Mutating an antibody Fv against a PhnB-like protein

The starting design is an antibody Fv that sits across a helix, strands and adjoining loops of a PhnB-like domain-containing protein from Pseudooceanicola. All structures and binding outcomes here are computed predictions, not assay measurements.

Target sequence: MRVQPFLMFQGTAAEAAETYAGLFPDGSFRIEQAGPDGEAMLLKVSIGGQDLSFLESPVPHAFGFTPTFSLKVDCDTRAEVDHLYGALIDGGSALMELGEYPFSPWYGWLTDRFGLSWQIGISPTE

Starting design: VH: QVQLVQSGAEVKKPGSSVKVSCKASGYTYKYLYIHWVRQAPGQGLEWIGYIILSNGNTEYNQKFKDKATITADESTNTAYMELSSLRSEDTAVYYCARLHLLDNYWGQGTLVTVSS VL: DIQMTQSPSTLSASVGDRVTITCSASSSVMLLHWYQQKPGKAPKLLIYTASNLQSGVPARFSGSGSGTEFTLTISSLQPDDFATYYCHQAFGGQRTFGQGTKVEVK

Residues are numbered sequentially along each chain, not by an antibody scheme. Heavy-chain CDR-H1 reaches the target's helix around Tyr85, CDR-H3 follows its loop from Gly99 to Pro102, and the light chain covers its Leu95, Met96 and Trp109. Both chains meet target Glu97. Each mutant is made from and compared with the baseline, the best design so far.

Q: Light-chain Tyr48, in the framework, only grazes target Pro102. What does Y48H do?

A: The mutant is expected to bind about equally well, and the baseline stays. Histidine makes no lasting target contact, suggesting a peripheral position.

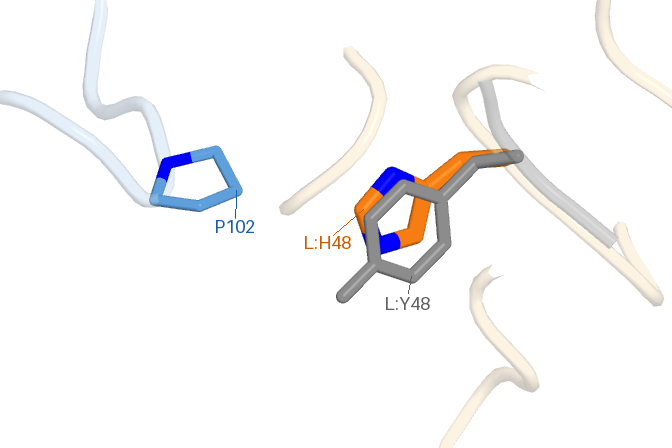
Light-chain Y48H near target Pro102, with the old side chain gray, the new one orange and target residues blue. Here and below, any dashes link polar atoms that lie close in one sampled model; the text follows the consensus of the predictions, so the two can differ.

Q: Heavy-chain Tyr29 rests against target Trp106. How does Y29M fare?

A: It is expected to be a stronger binder and becomes the baseline. Methionine keeps that contact, and its flexible side chain may fit the indole ring better.

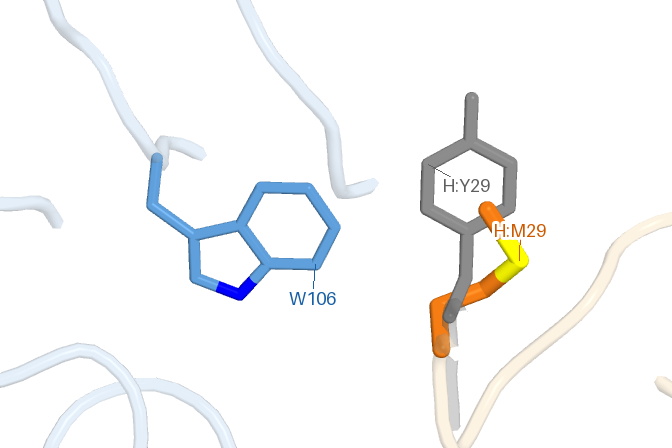
Heavy-chain Y29M beside target Trp106.

Q: Heavy-chain His100 lies against target Gly99 and Tyr101 and hydrogen-bonds to the Glu100 backbone. What follows from H100A?

A: A much weaker binder is expected, with no reliable pose. A methyl group probably cannot replace either the ring's packing or its hydrogen bond.

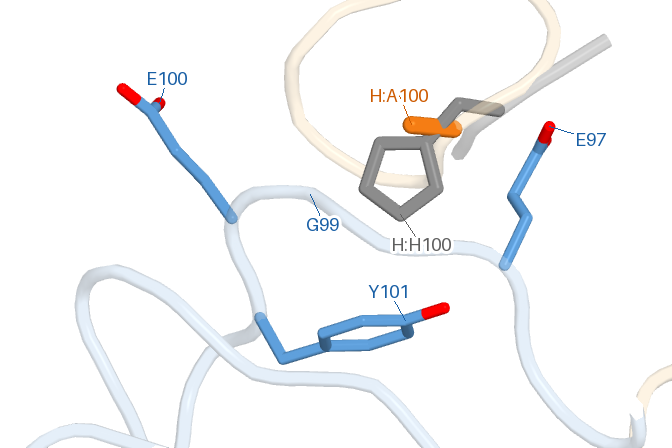
Heavy-chain H100A with target Glu97, Gly99, Glu100 and Tyr101.

Q: Heavy-chain His35 touches and hydrogen-bonds to target Glu97. What about H35M?

A: This is expected to be a far weaker binder, and its placement is uncertain. Methionine likely leaves the carboxylate short of a polar partner.

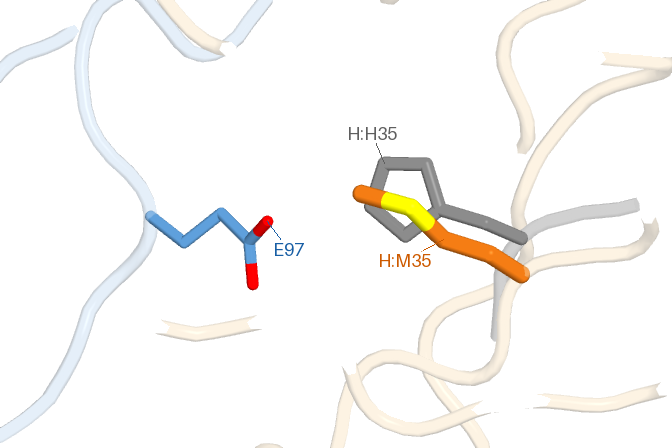
Heavy-chain H35M beside target Glu97.

Q: Heavy-chain Met29 contacts target Trp106, while light-chain Phe91 covers target Leu95, Met96 and Trp109. What does M29L/F91Q do?

A: The pair is expected to give a much weaker binder, with no dependable pose. Putting polar glutamine on a hydrophobic patch is a plausible cause, but neither mutation is tested alone.

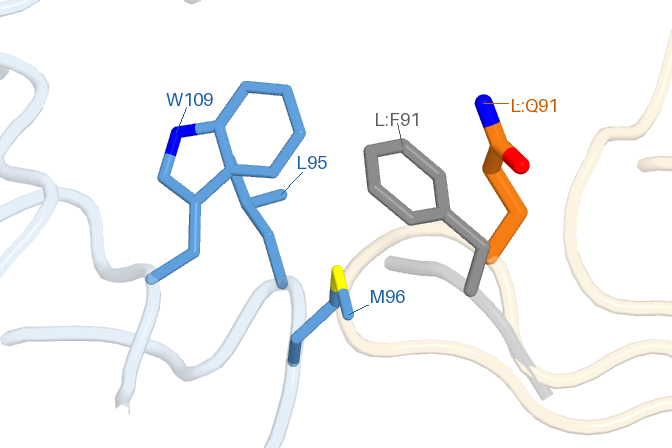
Light-chain F91Q laid onto the earlier design's pose, with target Leu95, Met96 and Trp109.

Q: Light-chain Leu31 leans on target Met96. How does L31D compare?

A: It is expected to be a far weaker binder, and no clear binding mode emerges. Burying a charge against nonpolar methionine is probably costly.

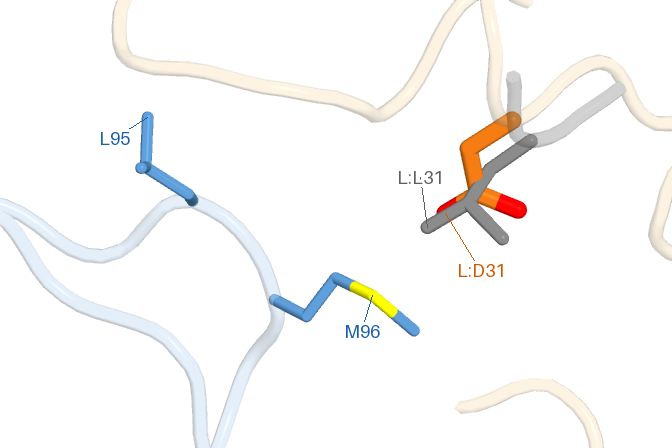
Light-chain L31D with target Leu95 and Met96.

Q: What if light-chain Phe91, over target Leu95, Met96 and Trp109, takes the mutation F91R?

A: The expectation is a much weaker binder, which cannot be placed with confidence. Together with the glutamine mutant, this suggests that the patch needs a nonpolar cover.

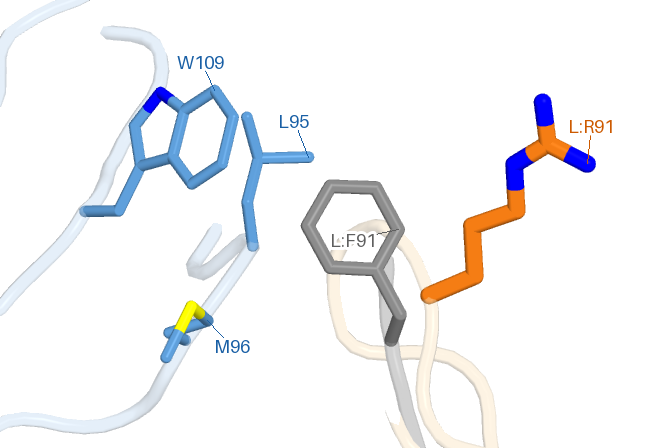
Light-chain F91R laid onto the earlier design's pose, with target Leu95, Met96 and Trp109.

Q: Light-chain Arg95 forms a salt bridge with target Glu97. What comes of R95F?

A: A weaker binder is expected. Phenylalanine hardly reaches Glu97, and a new backbone hydrogen bond between light-chain Gly93 and target Ala94 apparently cannot make up for arginine's polar contact.

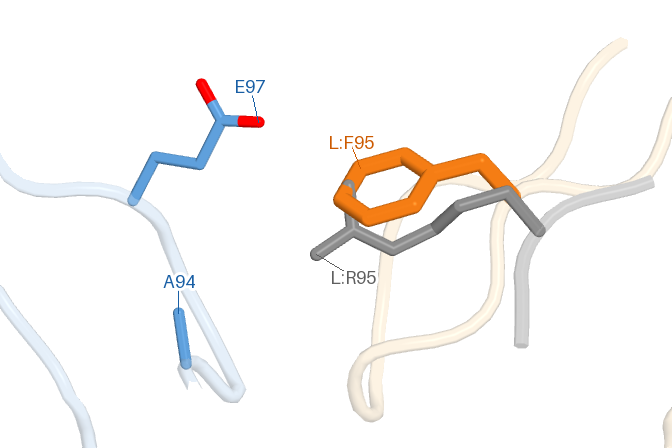
Light-chain R95F with target Ala94 and Glu97.

Q: Heavy-chain Tyr31 sits against target Asp82, Gly86 and Leu98. What is the effect of Y31K?

A: The mutant is expected to be a far weaker binder and has no trustworthy pose. Although lysine might pair with Asp82, this site seems to need uncharged bulk.

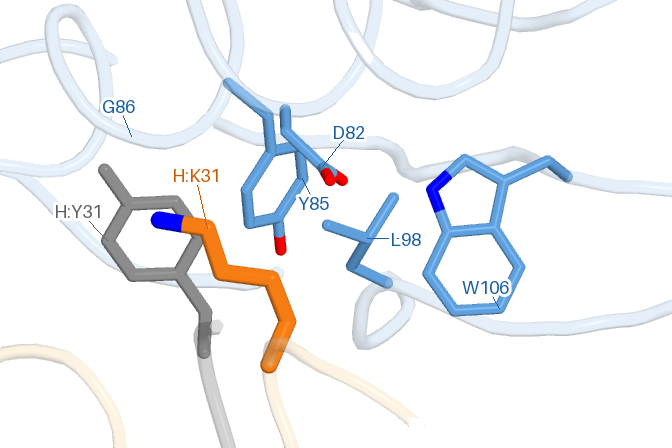
Heavy-chain Y31K with target Asp82, Tyr85, Gly86, Leu98 and Trp106.

Q: And Y31L, replacing the same heavy-chain tyrosine against target Asp82, Gly86 and Leu98?

A: Predicted binding is about unchanged, so the baseline keeps tyrosine. Leucine holds those contacts and adds target Tyr85, implying that hydrophobic packing matters more here than an aromatic ring.

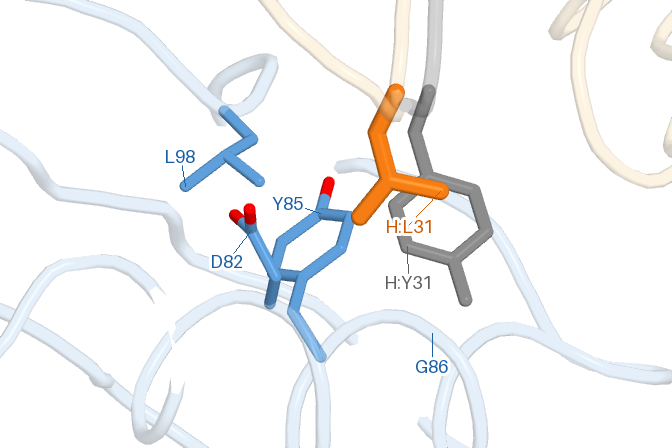
Heavy-chain Y31L with target Asp82, Tyr85, Gly86 and Leu98.

Q: In the baseline, heavy-chain Tyr50 and Asn57 hydrogen-bond to the target backbone at Ala94 and Ile89, respectively. How does Y50I/N57Y fare?

A: It is expected to be a much weaker binder, with no settled pose. Isoleucine has no side-chain donor and tyrosine has a different reach from asparagine, so both bonds may be lost. Their separate effects are unknown.

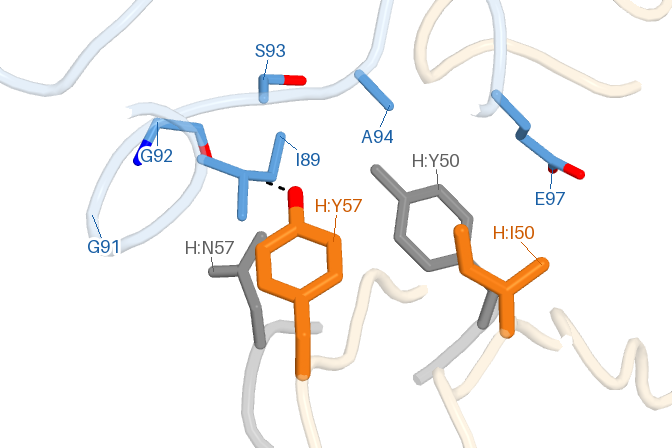
Heavy-chain Y50I/N57Y with target Ile89, Gly91, Gly92, Ser93, Ala94 and Glu97.

Q: Heavy-chain Tyr33 hydrogen-bonds to target Tyr85 and contacts Ala94 and Glu97. What does Y33F do?

A: A much stronger binder is expected, and Y33F joins Y29M in the baseline. Phenylalanine nestles against the same residues, while light-chain Arg95 trades its salt bridge with target Glu97 for a hydrogen bond to the target's Ala94 backbone. The tyrosine hydroxyl may have crowded the site or cost more to bury than its bond repaid.

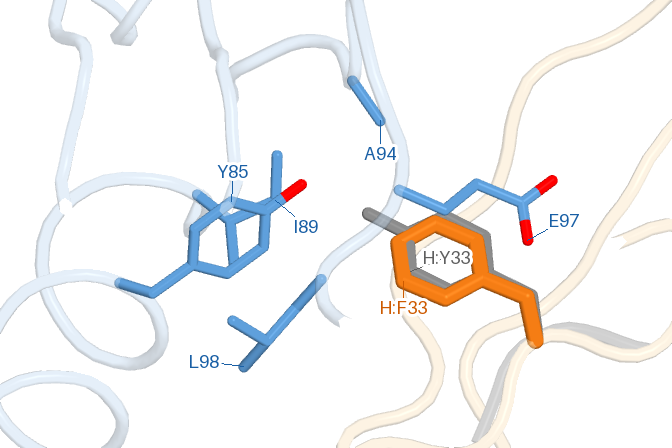
Heavy-chain Y33F with target Tyr85, Ile89, Ala94, Glu97 and Leu98.

Q: Heavy-chain Leu101 meets target Tyr101, and light-chain Gly93 brushes target Ser93 and Ala94. What about L101I/G93P?

A: This is expected to be a stronger binder, and both mutations enter the baseline. Isoleucine stays on Tyr101, while proline skims target Ser93, Ala94 and Leu95. Such similar contacts do not explain the gain. Either mutation might stiffen its loop, but neither is isolated.

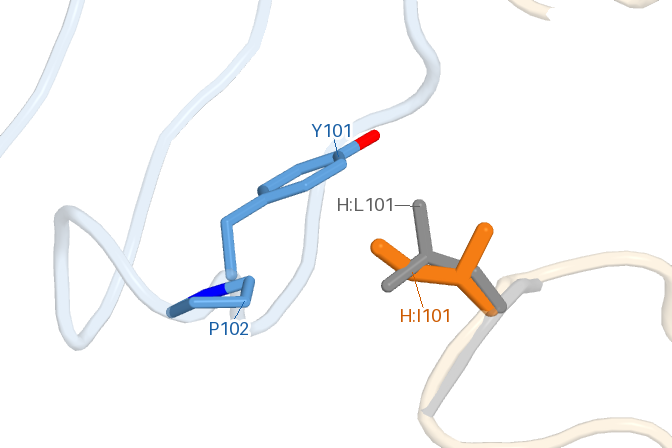
Heavy-chain L101I with target Tyr101 and Pro102.

Q: Light-chain Gly92 shares a backbone-to-backbone hydrogen bond with target Leu95. What happens with G92D?

A: The result is expected to be a far weaker binder. Aspartate finds no stable contact. Light-chain Pro93 now presses on target Leu95, but light-chain Phe91 loses target Leu95 and Met96, and heavy-chain Tyr31 loses target Leu98. The added side chain appears to disturb the wider fit.

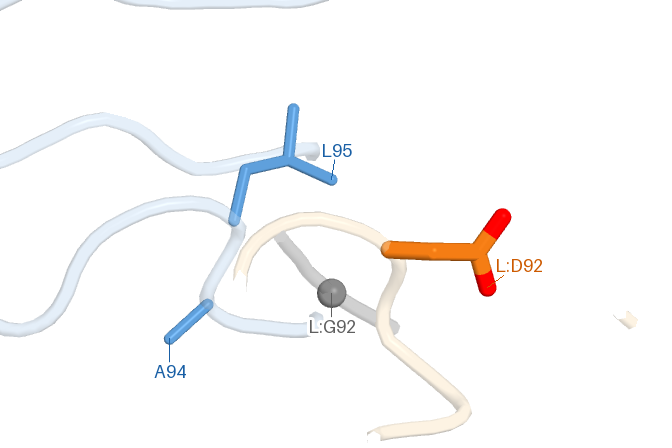
Light-chain G92D with target Ala94 and Leu95.

Q: How does G92Y compare, at the same light-chain glycine bonded to target Leu95?

A: It too is expected to be a much weaker binder. Tyrosine lies against target Ser93 and Leu95, but the backbone bond is gone. Since two very different side chains lose it, the pairing probably depends on glycine's small size or backbone freedom.

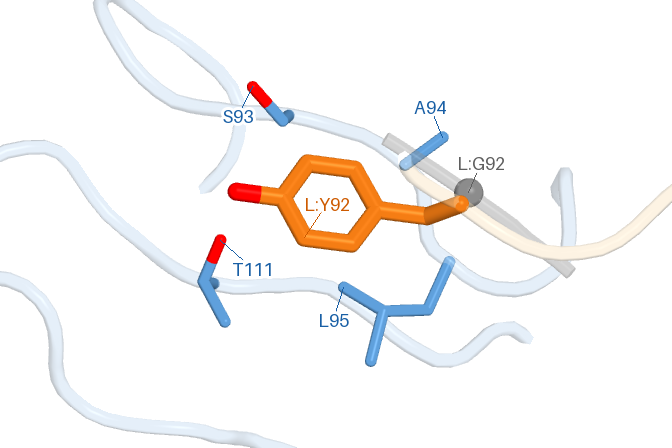
Light-chain G92Y with target Ser93, Ala94, Leu95 and Thr111.

Q: Heavy-chain Phe33 contacts target Tyr85, Ala94 and Glu97. What does F33Y do in the present baseline?

A: A weaker binder is expected, so phenylalanine stays. Tyrosine keeps the packing and restores the hydrogen bond to Tyr85. Heavy-chain Lys30 now touches target Asp82 and heavy-chain Tyr31 bonds to that residue's backbone, while heavy-chain Tyr50 loses its packing against target Ala94. The extra hydrogen bonds apparently do not repay the cost of accommodating the hydroxyl.

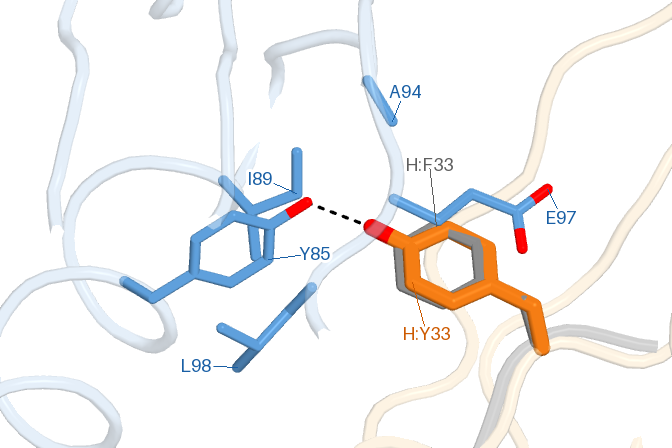
Heavy-chain F33Y with target Tyr85, Ile89, Ala94, Glu97 and Leu98.

Q: With heavy-chain Phe33 on target Tyr85, Ala94 and Glu97, and light-chain Met30 on target Trp109, what does F33T/M30L bring?

A: A comparable binder is expected, and the baseline stands. Threonine keeps only Glu97, and leucine still meets Trp109. In the heavy chain, Met29 gains target Leu98, Tyr31 gains target Tyr85, and Arg98 bonds to the target's Leu98 backbone. These contacts may offset the missing ring, though M30L could also contribute.

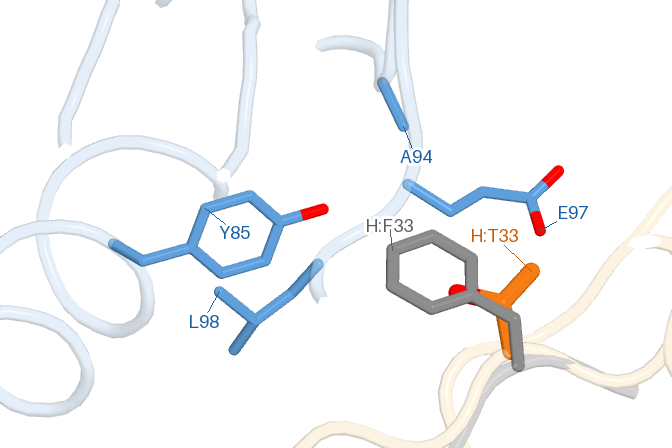
Heavy-chain F33T with target Tyr85, Ala94, Glu97 and Leu98.

The best design overall carries heavy-chain Y29M/Y33F/L101I and light-chain G93P. It is expected to be a much stronger binder than the start, and its interface is modelled with confidence.

Final design: VH: QVQLVQSGAEVKKPGSSVKVSCKASGYTMKYLFIHWVRQAPGQGLEWIGYIILSNGNTEYNQKFKDKATITADESTNTAYMELSSLRSEDTAVYYCARLHILDNYWGQGTLVTVSS VL: DIQMTQSPSTLSASVGDRVTITCSASSSVMLLHWYQQKPGKAPKLLIYTASNLQSGVPARFSGSGSGTEFTLTISSLQPDDFATYYCHQAFGPQRTFGQGTKVEVK

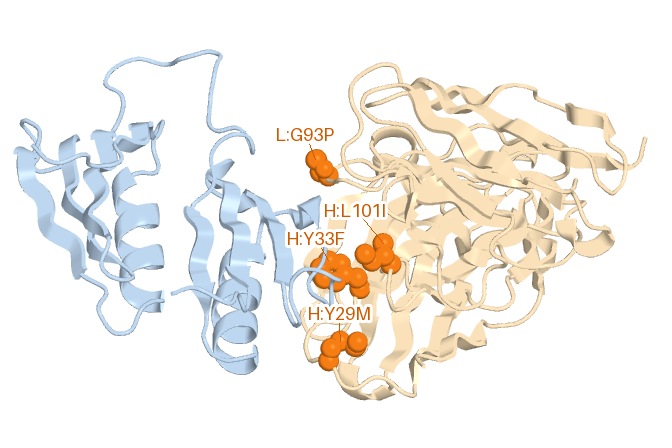
The final complex, with the target pale blue, the binder pale orange and side chains that differ from the start as orange spheres.

Against this target, the predictions favor nonpolar packing on both sides of a polar center. Light-chain Phe91 and Leu31 cover the target's Leu95, Met96 and Trp109 patch. In the heavy chain, methionine at 29 suits target Trp106, tyrosine or leucine at 31 suits the helix, and phenylalanine is preferred to tyrosine at 33. Heavy-chain Ile101 and light-chain Pro93 are favored as a pair.

The predictions also favor keeping heavy-chain His35 as a partner for target Glu97, along with the residues that bond to the target's backbone: heavy-chain His100, the heavy-chain Tyr50 and Asn57 pair, and light-chain Gly92 and Arg95. They argue against charges on the hydrophobic patches, nonpolar replacements for those polar side chains, and added bulk at light-chain position 92.